# A helical minibinder on an HTH cro/C1-type domain

## The target surface

The binder covers a mostly greasy patch on a bacterial HTH cro/C1-type domain, a helical protein of a family best known for binding DNA. The patch is built from helices and the loops beside them, with charged and polar groups around its edge. The binder is a 90-residue helical minibinder.

Target sequence: MKKIETTDLKGFAEMMGVDYHLVLVKDQLIRKIKAECEKHQISQRKLAKRVPGLTHDRVSKIFNGQVGHMTVDKLIEILSHLDITAHITFEESEAA

Starting binder sequence: MEEIEKILNALLILISFVEKKLEEFAKSKDKEKFEEFNKKMQEFFENLIEKVSEMPGLSEEEKEKFKKEIKKYYKIYEQIYNKYKQLLKQ

Here is the predicted structure of the unmutated complex.
């Protein structure tokens, strides 16, 4: 049975030297940014104008997933300009 | 369908870290690790395409759509690889 699994992504993250949980956090932030832009009909150009210091080129990179050099701080800042406050919760791992 | 989109979104984000990794190898002039990393990347993308081709529950049209997306991501990787390969030659 051939199925794409989360272990494939974890292996890829290890190859990059990146914490898989960071990838998931950035994914959630990017998906929320895109959803809010779609919901309020905000173009990439309009998003760039709305956020100080954000160019259209950088918005395009966000939508293309080119966020390796972009901090979580910046992604949260972009959401605040879309009137979204990011909230952090914590989960404990269960013992086996 | 949602699971594979989630995987592709995560893959897209992961590719954005490739530049930092390749830059590190190029700065250290470690040609062996640079090319070993490239070989692992090629193998990963080839395996991913094979898994999509054999996924149950997808139409042939859906399989082609996802393979096209994966190939697009690989081309992004290739552009970054070629950029830093030239730097390694300096």

On the target, L9, F12, A13, M15 and M16 lie on one helix, and G17 and V18 form the loop after it. Y20, L22, V23, L24, K26, D27, I30 and R31 follow on the next helix. N64 and the loop from G65 to H69 complete the site. Such a surface should suit greasy side chains in the middle and polar or charged ones at the rim.

All structures here are computed models, and whether a mutation helped, hurt or did nothing to binding was also judged by computation, not measured. Each mutant was compared with the parent, the best design so far. The starting design, the first parent, had no well-defined predicted placement on the target.

## Helix 1 and helix 2 at the M16–V18 turn

The first mutant was K20V + F44M. Position 20 is on helix 1 of the binder and position 44 on helix 2. The mutant performed on a par with the parent in silico, so the parent was kept. One mutation swapped a positive charge for a small greasy group, the other an aromatic ring for a flexible greasy chain. Neither the old nor the new side chains had a reliable modelled position, so the contacts cannot explain the result.

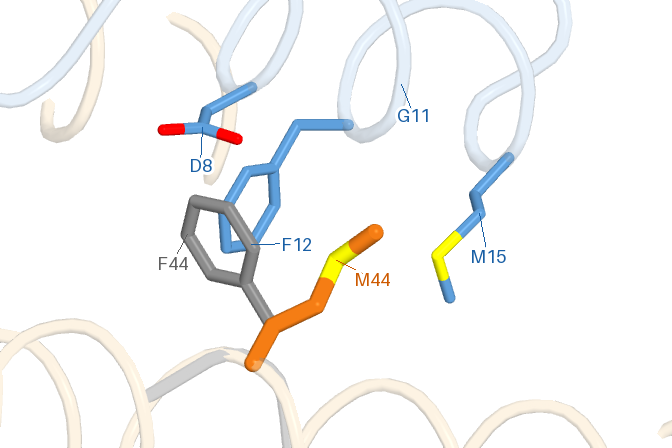
Close-up of F44M near the target's D8, G11, F12 and M15, with the old side chain in gray, the new one in orange and the target's residues in blue. The close-ups each come from a single predicted structure, whose polar contacts are dashed; the discussion ignores those that don't recur across predictions.

The next mutant was F17A + F37H, with position 17 on helix 1 and position 37 on helix 2. Predicted affinity was essentially unchanged, and the parent stayed. In the mutant's model, A17 sat against the target's V18, while H37 touched M16 and hydrogen-bonded to its backbone. The parent offered no dependable contacts for comparison, so these new ones show what the side chains can reach, not what they gained.

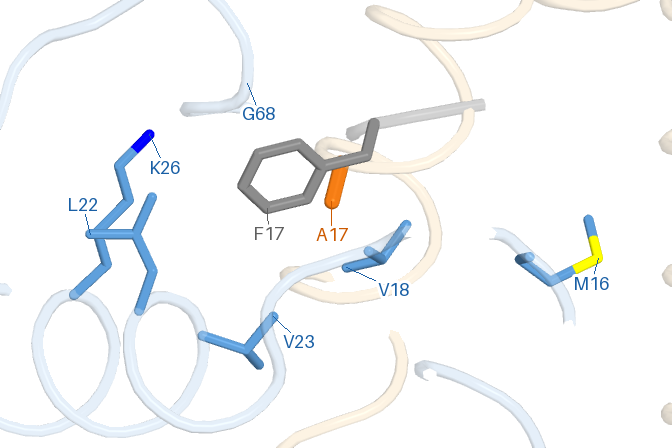
Close-up of F17A with the target's M16, V18, L22, V23, K26 and G68.

## The start of the target's first helix

I7W replaced a greasy side chain near the start of the binder's helix 1 with a large aromatic one. The mutation was predicted to boost binding, and I7W became the parent. I7 had no reliable modelled contacts. W7 lay against the target's I4, E5 and L9 and hydrogen-bonded to the backbone of E5. Its larger surface probably helped by giving this end of the helix more to hold.

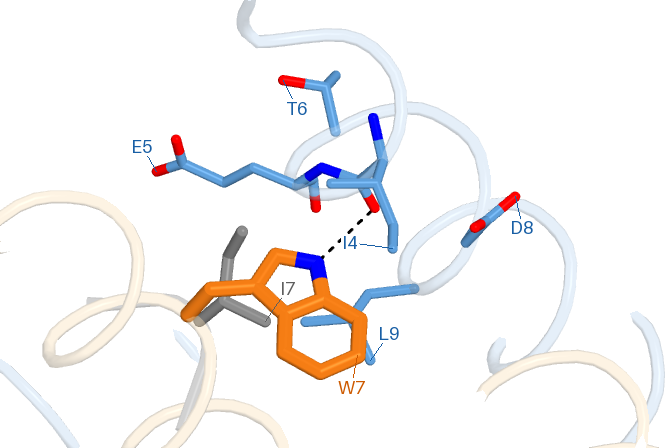
Close-up of I7W with the target's I4, E5, T6, D8 and L9.

A10E + F44D put an acidic group on each of the binder's first two helices. The pair was predicted to destabilize the complex severely, and the parent was retained. In the parent, A10 made only light contact with the target's L9, Y20 and V23, and F44 rested on F12. The mutant had no dependable placement. Negative charges facing greasy residues are a likely reason, though the pair does not show which mutation did more harm.

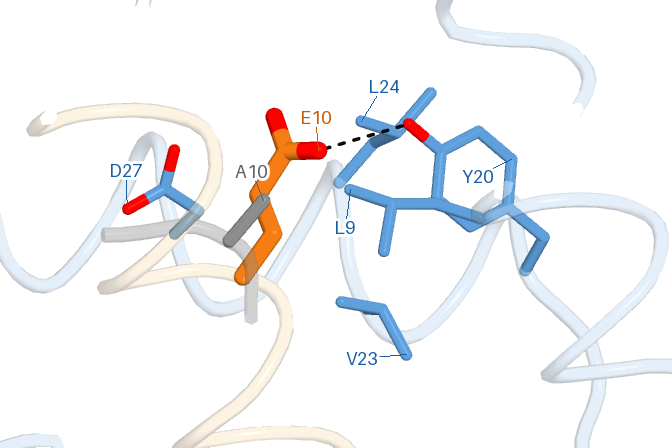
Close-up of A10E with the target's L9, Y20, V23, L24 and D27.

K40R + K51I changed two lysines on helix 2. This mutant underperformed the parent in silico, and the parent was kept. K40 had lain along the target's M15 and M16, while K51 had touched D8 and formed a salt bridge with it. Isoleucine has no charge and cannot keep that salt bridge, but the mutant lacked a reliable pose, and K40R may have contributed as much.

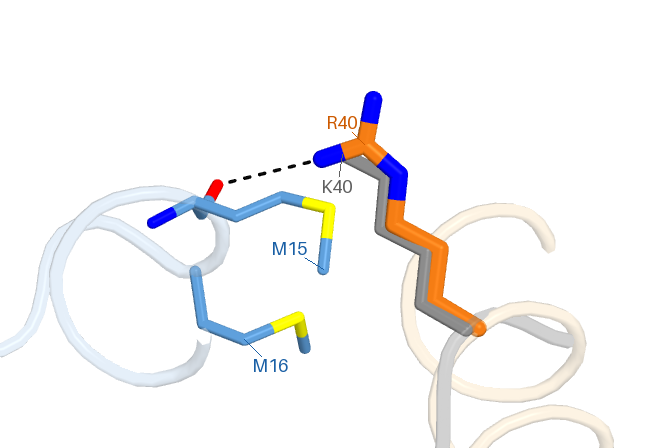
Close-up of K40R with the target's M15 and M16.

## The greasy centre and the H69 edge

L14I exchanged one greasy side chain for another of the same size, midway along helix 1. Predicted affinity increased, and L14I became the parent. L14 had packed against the target's F12, A13 and V18; I14 kept F12 and A13, gave up V18, and reached L9, Y20 and V23. Elsewhere, F66 on the binder's helix 3 gained contact with I4, while E19 and E23 lost theirs with H69. Since size and greasiness were unchanged, the shape of isoleucine probably fitted this pocket better.

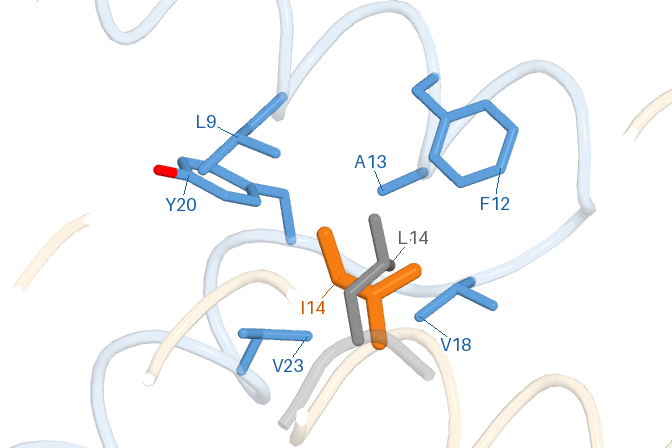
Close-up of L14I with the target's L9, F12, A13, V18, Y20 and V23.

E23T replaced an acidic side chain with a shorter, neutral one on helix 1. The mutation was predicted to diminish binding, and the parent remained. E23 had only grazed the target's H69, and T23 held no lasting contact. The centre also rearranged: L11 and I15 moved onto F12 and I14 onto M16, while I13 lost I30, I14 lost Y20 and F17 lost L22. Losing a negative charge beside a histidine may have contributed, but so may these shifts.

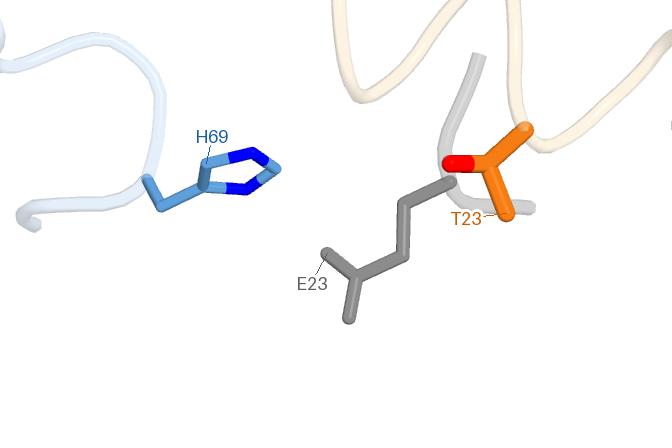
Close-up of E23T beside the target's H69.

E43Q removed a negative charge from helix 2. The mutant matched the parent in silico, and the parent was not replaced. Neither E43 nor Q43 had a stable contact with the target, which fits the lack of effect. In the model, E19 again touched H69 and E23 hydrogen-bonded to it, without any clear predicted benefit.

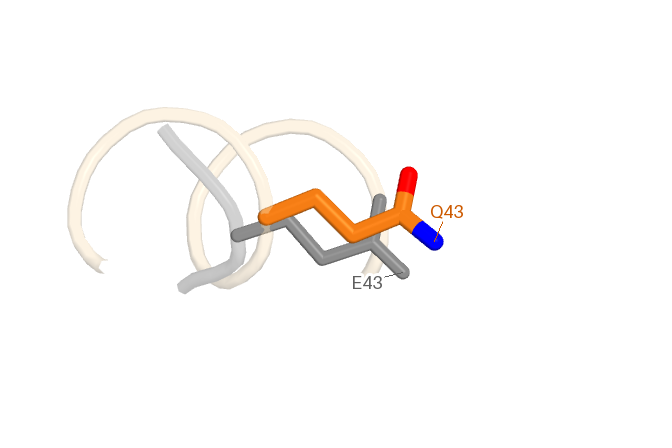
Close-up of E43Q, where no target residue is close enough to be drawn.

E43Q + M55S paired that mutation with one in a binder loop. No meaningful change in binding was predicted, and the parent stayed in place. Neither position had a steady target contact before or after, so a neutral result is unsurprising. Around them, E23 gained a hydrogen bond to H69 and L58 reached the target's M1, while F66 lost I4.

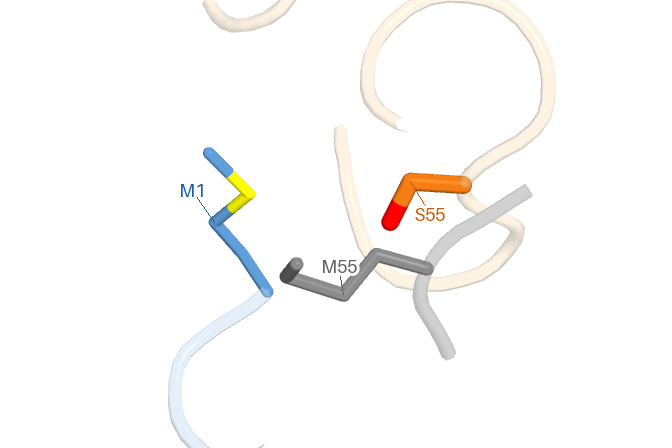
Close-up of M55S with the target's M1.

F17A + E43Q returned to position 17, now in a well-defined pose. Predicted affinity held level with the parent's, and the parent was kept. F17 had packed against the target's V18, L22, V23, K26 and G68; A17 kept only V18 and G68. Nearby, L12 gained Q66, I13 lost I30 and V18 lost M16. The contacts do not explain why so much lost packing cost so little.

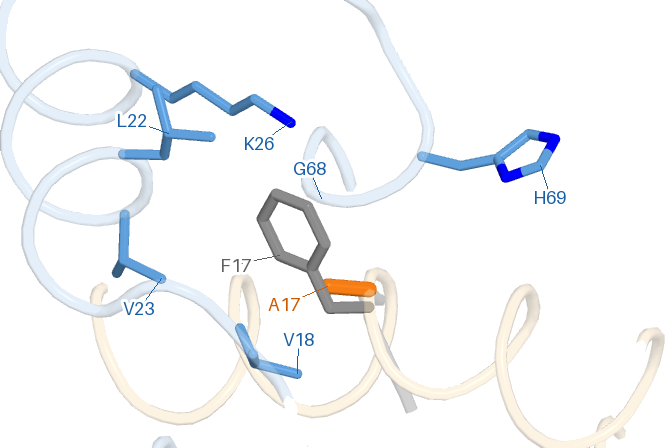
Close-up of F17A with the target's V18, L22, V23, K26, G68 and H69.

## Position 7 and the G65–H69 loop

W7E + K20V changed both ends of the binding stretch of helix 1. The pair outperformed the parent in silico and became the new parent. W7 had packed on the target's I4 and L9; E7 kept L9 and hydrogen-bonded to T6 and T7. V20 kept the contacts K20 had made with G68 and H69. E19 and E23 regained H69 and F44 gained L9, whereas K51 lost its salt bridge with D8 and F66 lost I4. A polar side chain beside two threonines is a plausible source of the gain, but K20V may share the credit.

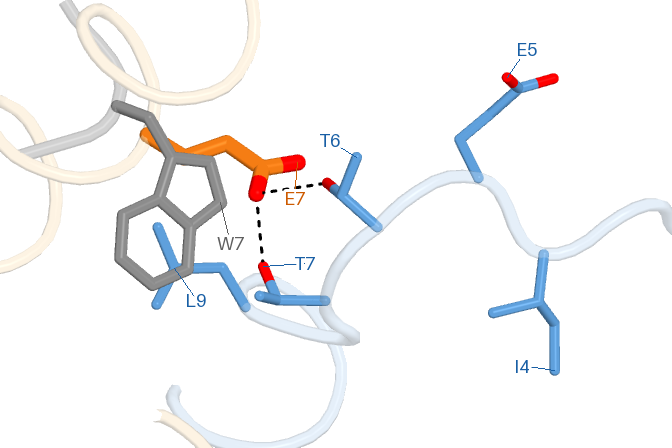
Close-up of W7E with the target's I4, E5, T6, T7 and L9.

S16L replaced a small polar side chain on helix 1 with a bulkier, greasy one. It was predicted to destabilize the complex strongly, and the parent was retained. S16 had hydrogen-bonded to the backbone of the target's G65, V67 and G68 while touching Q66. L16 merely packed against G65 and Q66. The whole pose shifted, and E7 lost T7, V18 lost M16 and E19 lost H69. Leucine cannot make the hydrogen bonds serine made, and its extra bulk may have pushed the helix away.

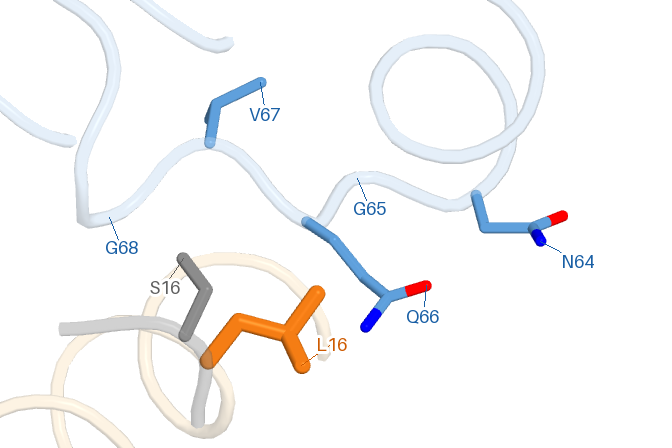
Close-up of S16L with the target's N64, G65, Q66, V67 and G68.

## The flanks of the greasy centre

L12F + F17R altered two greasy positions on helix 1. Predicted affinity decreased sharply, and the parent was kept. L12 had touched the target's N64, and F17 had packed on V18, L22, V23, K26 and G68. The mutant had no dependable pose. Arginine brings a positive charge to a greasy area that also holds K26, which may explain part of the drop; L12F may have added to it.

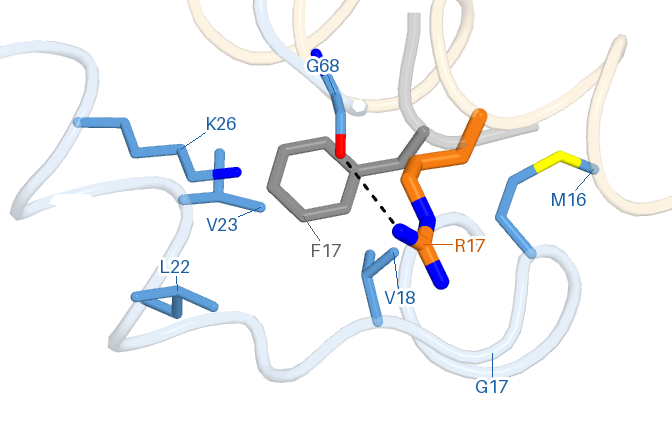
Close-up of F17R with the target's M16, G17, V18, L22, V23, K26 and G68.

K40N + F44I shortened one side chain and removed an aromatic ring from another, both on helix 2. The mutant fell far below the parent in silico, and the parent remained. K40 had lain against the target's M15 and M16, and F44 against L9 and F12. No reliable contacts were left. Both replacements are smaller, so lost packing is a reasonable guess, with the blame undivided.

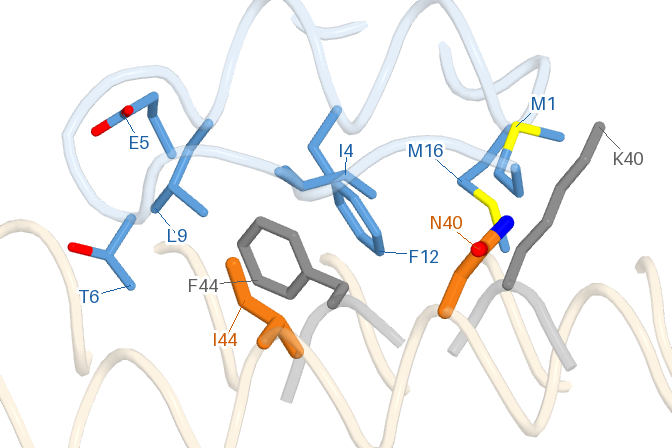
Close-up of K40N and F44I with the target's M1, I4, E5, T6, L9, F12 and M16.

## The D27/R31 rim and the M16 backbone

N9D + F37Y placed a negative charge on helix 1 and a hydroxyl group on helix 2. The pair was predicted to stabilize the complex and became the parent. N9 had only brushed the target's D27 and R31. D9 packed on R31 and formed a salt bridge with it, despite sitting close to the like-charged D27. Y37 kept F37's contact with M16 and added a hydrogen bond to its backbone. I13 also gained V67. Opposite charges and the added hydroxyl both offer sensible reasons, but their shares are unknown.

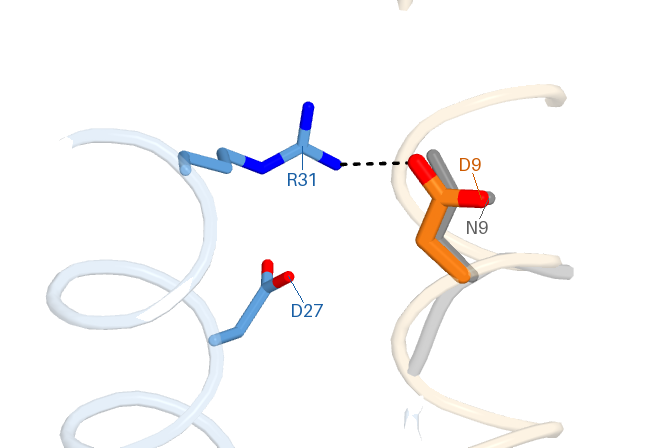
Close-up of N9D with the target's D27 and R31.

A10I + E24R + E69T changed two positions on helix 1 and one on helix 3. Binding was predicted to improve, and the triple mutant became the parent. A10 had lightly touched the target's L9, Y20 and V23; I10 packed on L9, L24 and D27. D9 was no longer close to D27. Positions 24 and 69 had no steady target contact before or after. The larger greasy side chain at position 10 is the likeliest contributor, though the others cannot be ruled out.

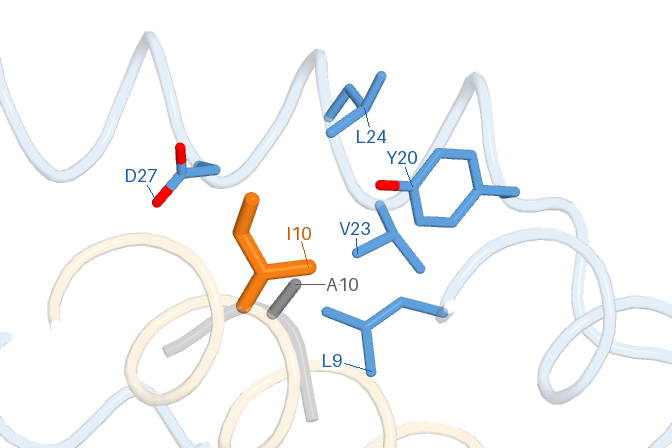
Close-up of A10I with the target's L9, Y20, V23, L24 and D27.

L11Q + I14L + K21R changed three positions on helix 1. The combination was predicted to weaken binding greatly, and the parent was kept. Q11 still touched the target's L9. L14 kept F12 but lost L9, Y20 and V23, picking up A13 and V18 instead. R21 kept K21's hydrogen bond to the backbone of G17 but lost its packing there. A polar group at position 11 and a poorer fit at position 14 may both have hurt.

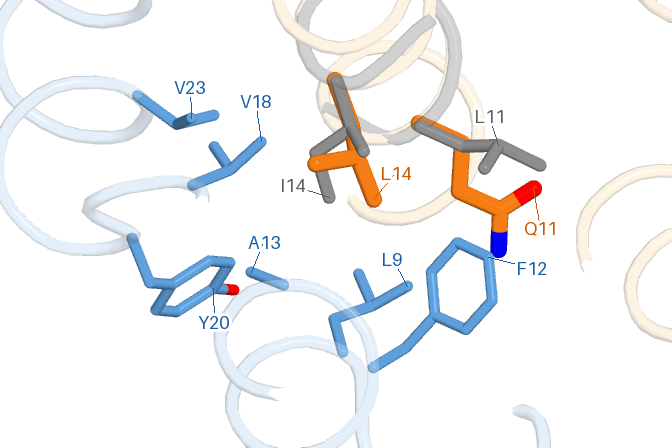
Close-up of I14L and L11Q with the target's L9, F12, A13, V18, Y20 and V23.

The best design overall was therefore the parent carrying A10I + E24R + E69T, which was predicted to bind far better than the starting design.

Final binder sequence: MEEIEKELDILLIIISFVEVKLERFAKSKDKEKFEEYNKKMQEFFENLIEKVSEMPGLSEEEKEKFKKTIKKYYKIYEQIYNKYKQLLKQ

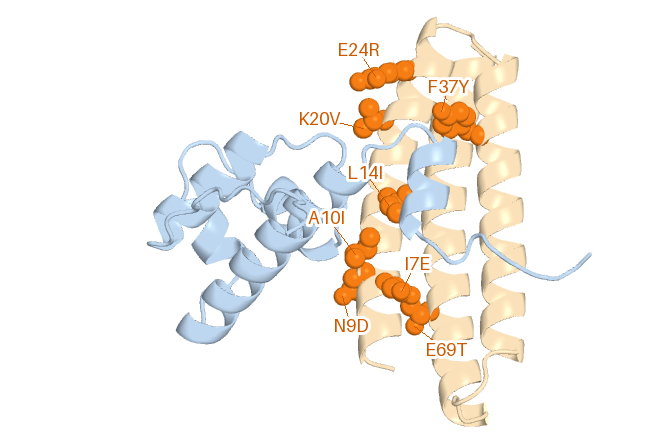
The whole final complex, with the target in pale blue, the binder in pale orange, and the side chains that differ from the start as orange spheres.

## What this target wants from a binder

The predictions favor a helix 1 that is greasy through its middle and polar where it meets the rim. At position 14, isoleucine beat leucine when tested alone. Isoleucine at position 10 is favored with less certainty, since it arrived with other mutations; glutamate there belonged to a pair that failed badly. Position 17 apparently tolerates alanine, but arginine appeared in a much weaker pair.

Around the rim, the clearest preference is for serine at position 16, facing the backbone of the G65–G68 loop. Glutamate at position 23, near H69, is also favored over threonine. Aspartate at position 9, opposite R31, and glutamate at position 7, near T6 and T7, look promising, but each came with a partner. Tryptophan at position 7 also beat the original isoleucine, so that site accepts more than one chemistry.

On helix 2, the predictions favor lysine at position 40 against M15 and M16, a greasy side chain at position 44 near L9 and F12, preferably phenylalanine, and tyrosine at position 37 beside M16. These rest on combined mutations and are less certain.

What the predictions advise against is charge facing the greasy centre and bulk in place of the serine at the loop. Changes away from the target, such as E43Q, are expected to matter little.